# Side-chain chemistry at a minibinder interface with an HDIG domain protein

The site on the HDIG domain-containing metalloprotein from Sarcina posed a mixed chemical problem. Nonpolar side chains lay among charged and polar groups, many of them on loops, and a binder had to cover the former without stranding the latter away from water.

Target sequence: MEIKSIINETSDELFYELEHHLLYDKKPSIYLMETFLNSNNDTCYNLINTLCNLKKVKKNSMLDNEEDTLTHTLYVIDQAAKYKDLAHNKKAFMFAALLHDIGKTKTTVLNNDDNIIYMYPHHDLVGGEMARRILRTHINNITLRDNIVSLIKYHMTHFYILNRIKTNEVLNMIENTDIHDVALLSLCDRLGEKNLSKEDKETILNDINKFLNIMSSKTGLHYDNFSINF

Starting minibinder, 84 residues: QKKPSRSLRRLATGRLEFYANDEKVFDYLSNPENAKELKKSLKKVRTKSEIRKVFENLLRSAGFSESEVEYELPDIGSSGDDDD

In silico complex, binder last:
């Protein structure tokens, strides 16, 4: 039985193909690069165009390679695929990984010189609302959309907490977001770099588990640490 | 000269992204000379204390008072954080 014949009642076979590859591929970045992002599809146009526009967004690099944000997203997607079975909501987690940085396409960037600082004010919050608008035409399940959006909105909050940066978003994250799944997304976001040593990966994991321990203390709820061997 | 550690680079980049959310900081860094000076300062840092001092100076230059700087960077003077 072919997947296309099963989902014939919706108007967007390409979106369901994307969903399938996100959920089941070992390396969804291959499908994205070779197929989805090259598609000429009116229904998925906004999603494809938004993801392609990440190519134009340079990362601020005090000391990192100057790679585009699409390349970063592709690394993050492959990490997310590797650990998706740890997520409470695998579908929401994979879509959040795909879309987590899209707010950078709409936030302000300084363009005075190639060596100047690029700034993305509020890209996580902006990205969450952009994702809501894009996904509304593809995903009817309100709970699934809200889960995706909240993961995107709060994917940076672990950094603020770990580095004692004052932020107004901690309570909103606690109230609206699966802390376990946002921690897993944050882990995959940080693992989504080339040339990480085993020691680098272990440091990243320890930071994310420290975040979970802080959240357990703040909420009185229990969040198990991730146990991953690199 | 040896690069700062990956963790120092992530700390500096993440703090920059966070403080650029502030309207005063954004306006200050919209001047290309100010952005260039900050980038030069960030490339020189080798410790968390040095990163902290760079961001203290950024906030002061953007117009934050000393009490506002202390609120935003509450670990001022902590010697235990300065291991990188």
């Amino acid at each position: 039985m072919e997947i296309k014949s099963i989902i014939n009642e919706t108007s967007d076979e390409l979106f369901y193909e994307l969903e399938h590859h996100l959920l089941y591929d070992k390396k969804p970045s291959i499908y994205l690069m070779e197929t989805f992002l090259n598609s000429n599809n009116d229904t998925c146009y906004n999603l494809i165009n938004t993801l392609c526009n990440l190519k134009k967004v340079k990362k601020n690099s005090m000391l990192d390679n100057e790679e585009d944000t699409l390349t970063h997203t592709l690394y993050v997607i492959d990490q997310a695929a590797k650990y998706k079975d740890l997520a409470h909501n695998k579908k929401a987690f994979m879509f959040a990984a795909l879309l987590h940085d899209i707010g950078k396409t709409k936030t302000t960037v300084l363009n005075n010189d190639d060596n100047i600082i690029y700034m993305y004010p509020h890209h996580d919050l902006v990205g969450g609302e952009m994702a809501r608008r894009i996904l509304r035409t593809h995903i009817n399940n309100i709970t699934l959309r809200d889960n995706i959006v909240s993961l995107i909105k709060y994917h940076m909050t672990h950094f603020y907490i770990l580095n004692r940066i004052k932020t107004n978003e901690v309570l909103n994250m606690i109230e609206n977001t699966d802390i376990h799944d946002v921690a897993l997304l944050s882990l995959c976001d940080r693992l989504g770099e080339k040339n990480l040593s085993k020691e680098d990966k272990e440091t990243i994991l320890n930071d994310i588990n420290k975040f979970l321990n802080i959240m357990s203390s703040k909420t009185g709820l229990h969040y198990d640490n991730f146990s991953i061997n690199f | 000269q040896k690069k700062p550690s990956r963790s120092l680079r992530r700390l500096a980049t993440g703090r920059l992204e966070f403080y650029a959310n502030d309207e005063k900081v954004f306006d200050y860094l919209s001047n290309p000379e100010n952005a260039k000076e900050l980038k030069k300062s960030l490339k020189k840092v080798r410790t968390k204390s040095e990163i902290r001092k760079v961001f203290e100076n950024l906030l002061r230059s953007a117009g934050f008072s000393e009490s506002e700087v202390e609120y935003e960077l509450p670990d001022i003077g902590s010697s235990g954080d300065d291991d990188d």

All structures were computer-generated, and binding effects were predicted from them rather than measured. Each candidate carried one or two swaps in the binder and was compared with the baseline, the best design up to that point. Swaps were carried forward only when a candidate became the new baseline.

## Helices 1 and 2 and their surroundings

The first candidate carried L11M and L42F, and its predicted affinity decreased relative to the baseline. In helix 1, leucine 11 had grazed target F159 and N163, whereas methionine grazed only F159. In helix 3, either residue at position 42 lay against target M62. These small differences did not explain the loss.

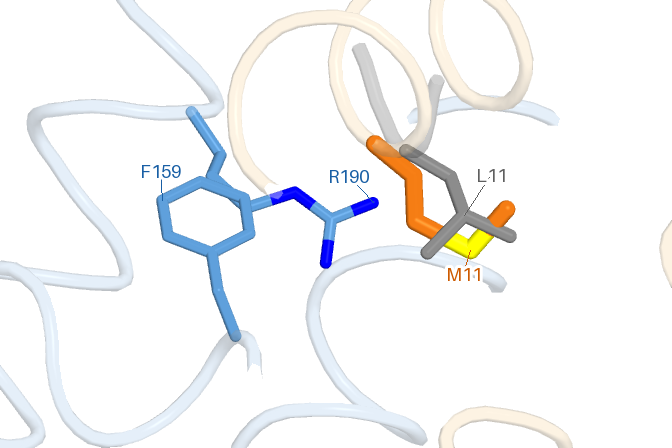
L11M near target F159 and R190, with the old side chain in gray, the new one in orange and target residues in blue. In every panel, a dashed line is a polar contact in that particular model; the text counts only contacts that most of the models share.

When L29N and S30D were introduced into helix 2, the modelled complex was much weaker. Binder L29 had rested on target M119, while S30 had only skimmed target L110 and N112. The candidate could not be placed reliably. Loss of a nonpolar partner for the methionine was a plausible cause, although the swaps were not tested separately.

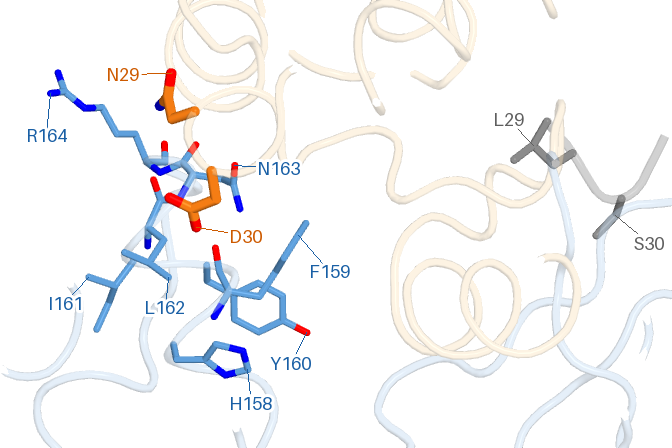
L29N and S30D, shown with the target stretch from H158 to R164.

In silico, the affinity of the F26W candidate declined relative to the baseline. Phenylalanine and tryptophan at this helix 2 position both met target M119 and P121. The larger ring found no new partner and may have fitted less comfortably, but the contacts alone gave no reason for the decline.

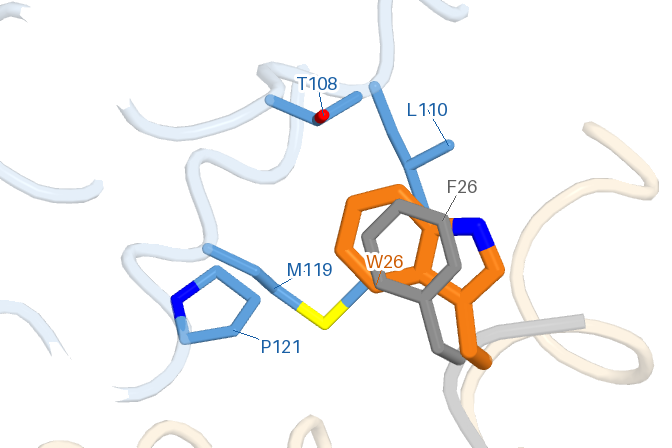
F26W beside target T108, L110, M119 and P121.

Swapped into the baseline, R6A and F26R were predicted to impair binding severely. In helix 1, R6 had formed salt bridges with target E193 and D200, hydrogen-bonded to the backbone of target N195 and leaned on target L196. Alanine could supply none of that polar chemistry, while F26R put a charge at a position with nonpolar partners. No dependable structure emerged, and either swap could have been responsible.

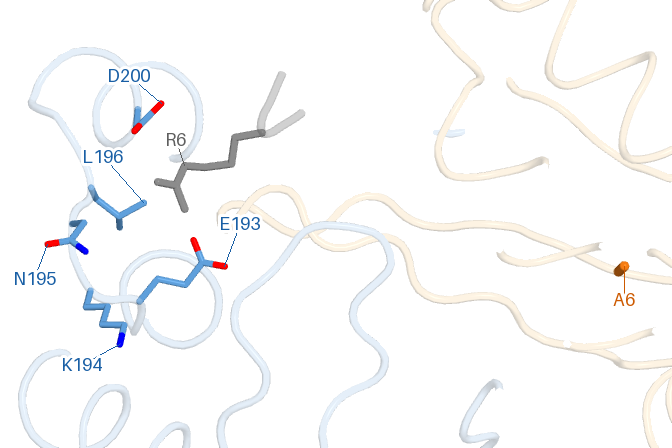
R6A with target E193, N195, L196 and D200.

With F18Y and F26L on the binder, predicted affinity increased. Tyrosine 18 in helix 1 preserved the ring's contact with target Y160 and I165 and added a hydrogen bond to the backbone of target K166. Leucine 26 still met target M119 and P121 and also reached V109. Either addition might have helped, and both swaps entered the new baseline.

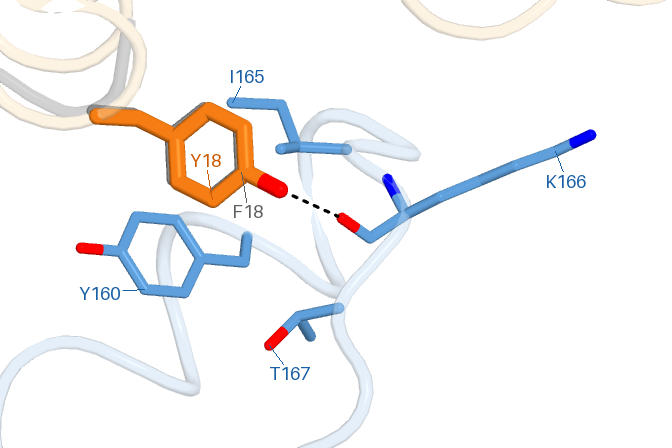
F18Y among target Y160, I165 and K166.

When A20W was introduced into helix 1, the predicted complex was far weaker. The alanine's methyl group had sat against target M119, and the tryptophan candidate had no convincing bound arrangement. The position probably lacked room for an indole ring.

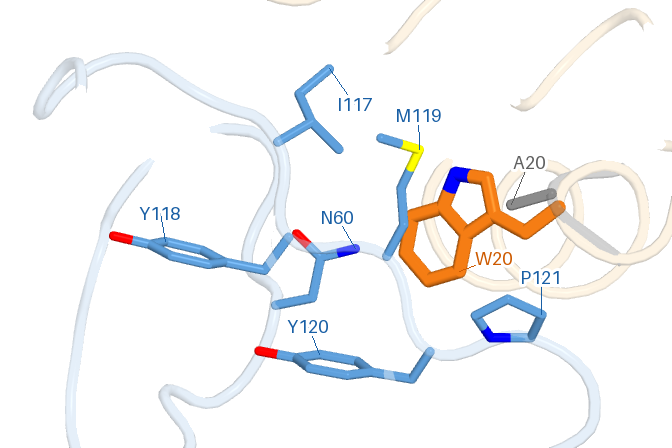
A20W beside target N60 and the stretch from I117 to P121.

The computed affinity of the candidate with Y18H and Y71E was on par with the baseline. Histidine 18 stayed against target Y160 and I165 but lost the hydrogen bond to the backbone of target K166. In helix 5, glutamate 71 replaced packing against that lysine with a salt bridge. The effects may have cancelled or may both have been small, and neither swap was kept.

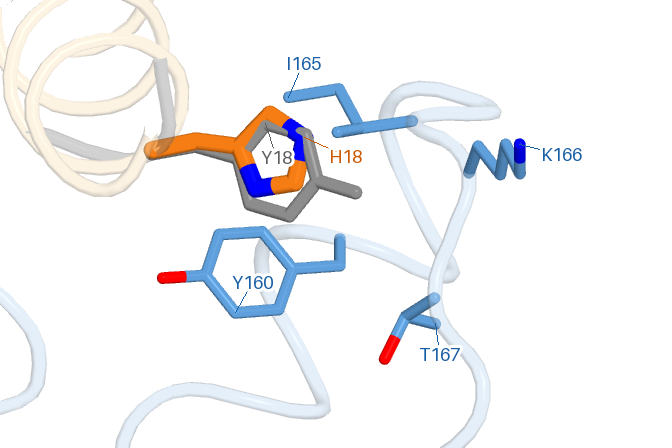
Y18H with target Y160, I165 and K166.

## The target-facing sides of helices 1 and 3

Placed in the baseline, A35M impaired predicted binding. Alanine 35 in helix 3 had touched target I117, and methionine extended to target M119 as well. However, binder L16 and L38 lost contact with target I117, as did binder K36 with target I116. The longer side chain appeared to prop its neighbours away from the loop.

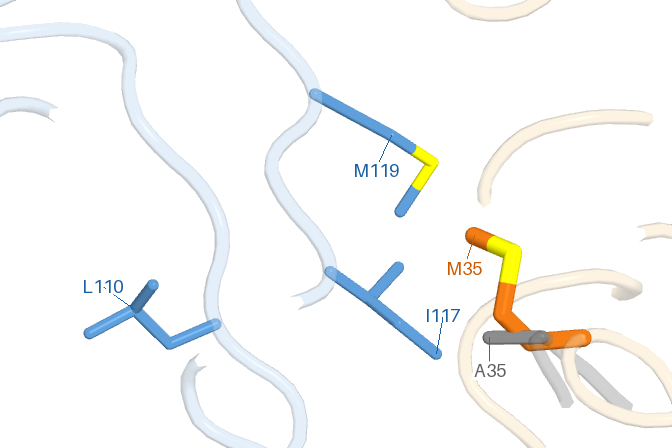
A35M near target L110, I117 and M119.

With R6I on the binder, predicted affinity decreased sharply. Isoleucine offered hydrocarbon surface but could not reproduce the arginine's salt bridges to target E193 and D200, and its placement remained uncertain. Because this swap stood alone, it pointed directly to the importance of R6, probably as a partner for those carboxylates.

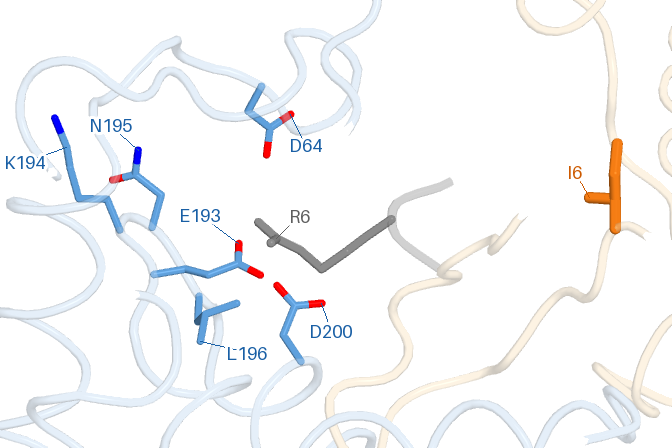
R6I with target D64, E193, L196 and D200.

When G14P and P74M were introduced, the modelled complex was much weaker. Binder G14 in helix 1 had only brushed target F159, and binder P74 in a loop had been equally marginal to target K166. No reliable geometry was obtained. Proline lacks the backbone amide hydrogen that a helix uses and may have distorted helix 1, though an effect of P74M could not be excluded.

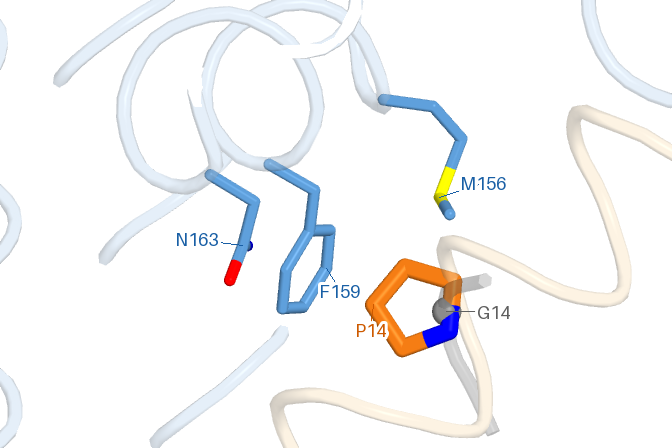
G14P near target M156, F159 and N163.

In silico, the affinity of the R15Y candidate improved over the baseline. Arginine 15 in helix 1 had touched target I165 and hydrogen-bonded to the backbone of target N163; tyrosine instead lay across target F159, N163 and I165. Elsewhere, binder K3 gained a salt bridge with target D64, while binder L11 left target N163 and binder Y18 lost its hydrogen bond. A broad ring seemed to suit this largely nonpolar patch, and R15Y was carried forward.

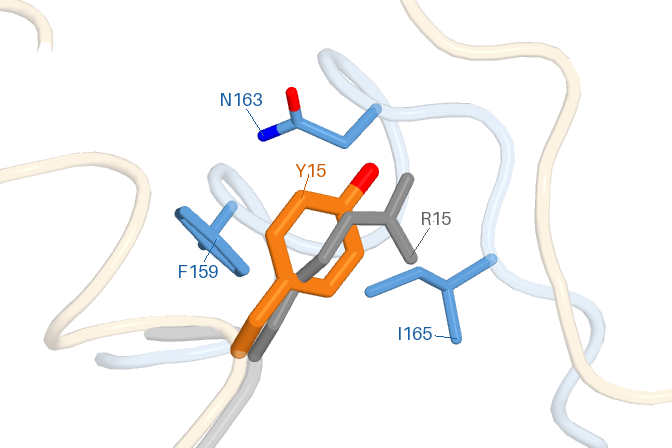
R15Y with target F159, N163 and I165.

Swapped in together, N21Y and K39V were predicted to impair binding greatly. Asparagine 21 in helix 1 had made backbone hydrogen bonds with target H122, whereas tyrosine merely rested against it. Valine 39 in helix 3 kept the lysine's contacts with target I116 and I117 and added M62. The lost hydrogen bonds offered a likely explanation, although other contacts shifted too, including the departure of binder Y15 from target N163.

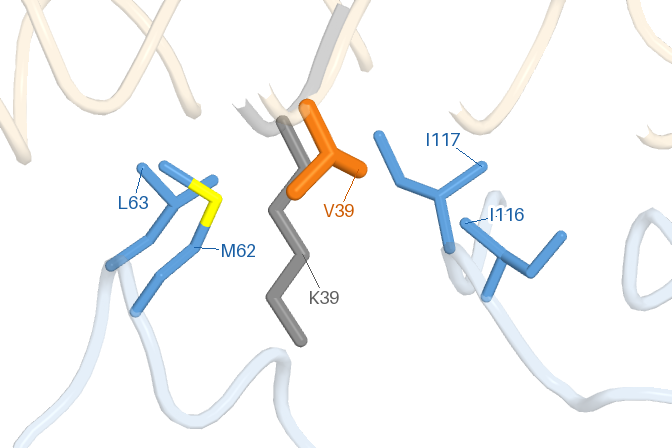
K39V among target M62, L63, I116 and I117.

With N21S and L42M on the binder, predicted affinity fell far below the baseline. Serine 21 touched target P121 and hydrogen-bonded to target H122, but without the earlier backbone bonds. Methionine 42, like leucine, met target M62. Among other changes, binder K3 lost its salt bridge to target D64. The result suggested that asparagine's particular geometry mattered, although position 21 was never changed alone.

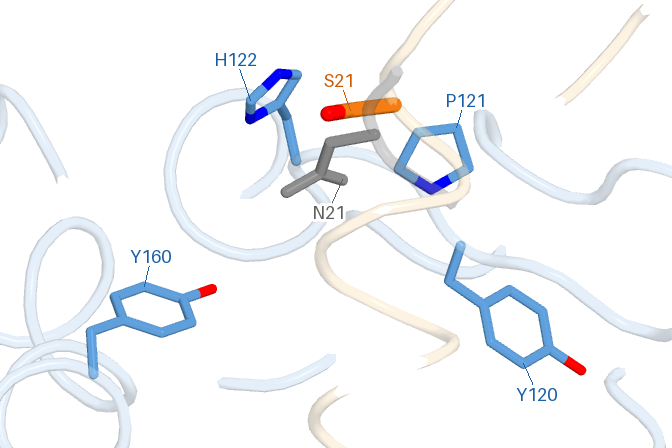
N21S beside target Y120, P121, H122 and Y160.

When R6K and L42Q were introduced, the computed complex was far weaker. Lysine 6 retained the positive charge and the hydrogen bond to the backbone of target N195, yet lost the salt bridges to target E193 and D200 and the packing against L196. Glutamine 42 remained on target M62. Charge alone seemed a poor substitute for arginine's forked guanidinium group, though the more polar residue at position 42 may also have contributed.

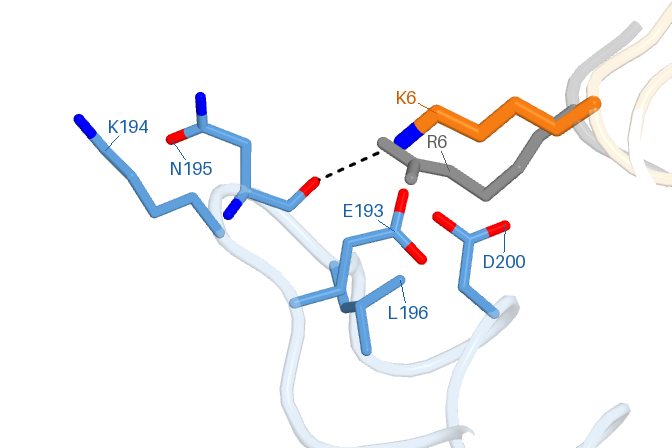
R6K with target E193, N195, L196 and D200.

## The target surface around F159 and Y160

The computed affinity of the candidate with L11F and Y18L declined steeply. Phenylalanine 11 kept contact with target F159 and added N163, which binder Y15 lost. Leucine 18 still met target Y160 and I165, and more distant contacts were both gained and lost. Crowding near binder Y15 or removal of the ring at position 18 might have been responsible, but the contacts did not clearly account for so large a drop.

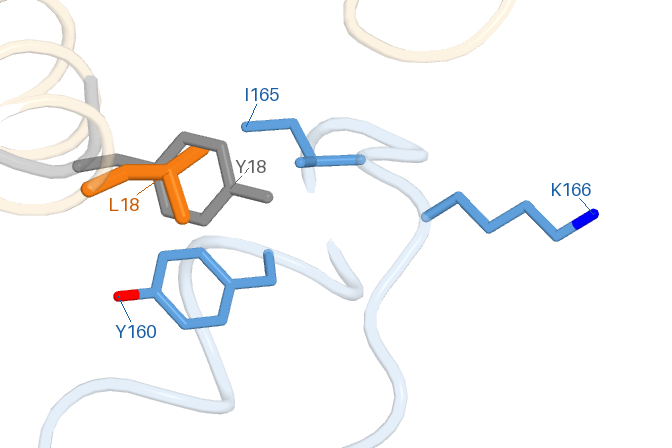
Y18L beside target Y160, I165 and K166.

Swapped into the baseline, R10Y and E50D boosted predicted binding. Arginine 10 in helix 1 had pressed against target R190, bringing like charges together. Tyrosine kept that packing without the charge, reached target F159 and hydrogen-bonded to target H158. Binder K39 also gained a hydrogen bond to the backbone of target I116. Position 50 in helix 4 had no persistent target contact in either form, so R10Y was the likelier contributor, though it was not isolated. Both swaps were carried forward.

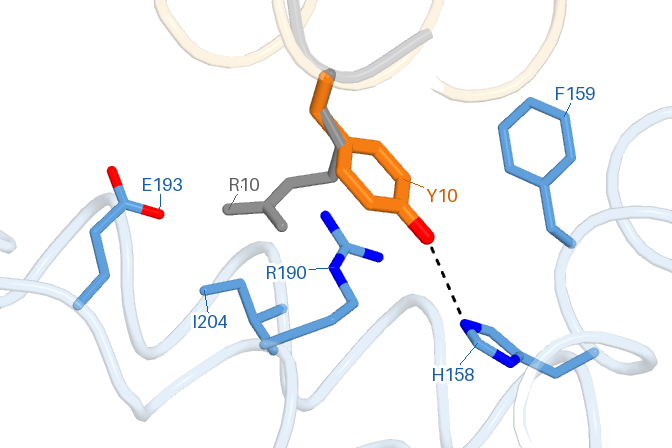
R10Y among target H158, F159, R190 and E193.

## The target loops around M62 and M119

With L26F and L42F on the binder, predicted affinity roughly matched the baseline. The restored phenylalanine 26 kept target M119 and P121 and exchanged V109 for T108, while position 42 stayed on target M62. Neither swap was retained, and the result cautioned against crediting the earlier paired gain to F26L alone.

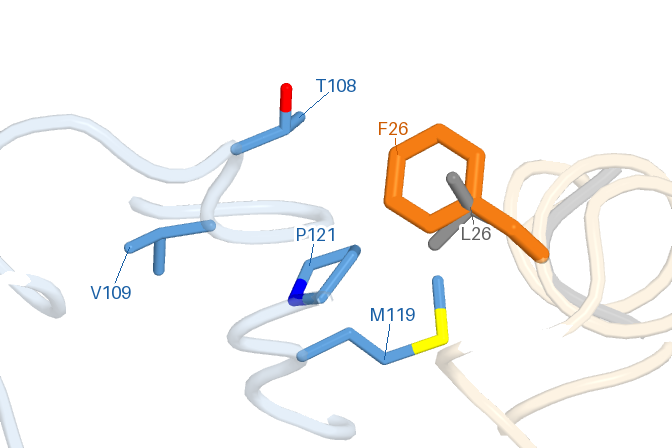
L26F with target T108, V109, M119 and P121.

When K39L and K43L were introduced into helix 3, the modelled complex was about as tight as before. Leucine 39 stayed against target I116 and I117 but gave up the hydrogen bond to the I116 backbone. Both new leucines reached target M62, whereas lysine 43 had had no regular partner, but binder L42 lost that same contact. Packing appeared to have been redistributed without net benefit, and the baseline stood.

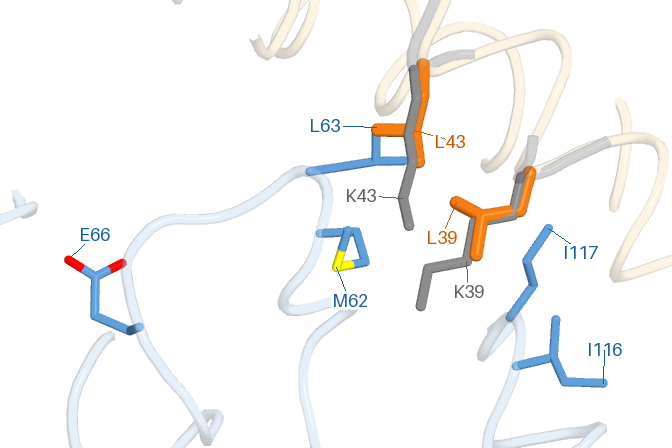
K39L and K43L near target M62, L63, I116 and I117.

## The interface as a whole

The best design combined R10Y, R15Y, F18Y, F26L and E50D. It was predicted to bind far better than the starting minibinder, and its interface was modelled with confidence.

Final sequence: QKKPSRSLRYLATGYLEYYANDEKVLDYLSNPENAKELKKSLKKVRTKSDIRKVFENLLRSAGFSESEVEYELPDIGSSGDDDD

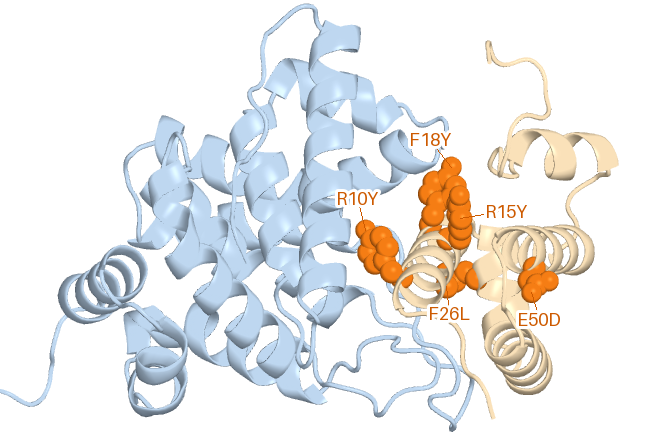
The final complex, with the target in pale blue, the binder in pale orange and side chains that differ from the start as orange spheres.

The predictions favored a binder whose first helix combined specific polar contacts with aromatic packing. Position 6 called for arginine, paired with target E193 and D200, and position 21 appeared to call for asparagine, bonded to target H122. Tyrosines at positions 10 and 15 covered the surface around target F159, with the former avoiding a positive charge beside target R190. At position 18, a ring against target Y160 and I165 seemed preferable.

Along the target loops, the predictions favored nonpolar side chains of suitable size: alanine at binder positions 20 and 35, leucine or phenylalanine at 26, and probably leucine at 29. Together with binder L16 and L38, these covered target I117, M119 and P121. Additional hydrophobic contact around target M62 brought no evident advantage.

The clearest changes to avoid, each seen in isolation, were a hydrophobic replacement for binder R6, added bulk at position 20 or 35, and tryptophan at 26. Paired swaps argued more tentatively against lysine at 6, proline within helix 1, replacement of binder L11 or N21, and polar or charged side chains facing target M119.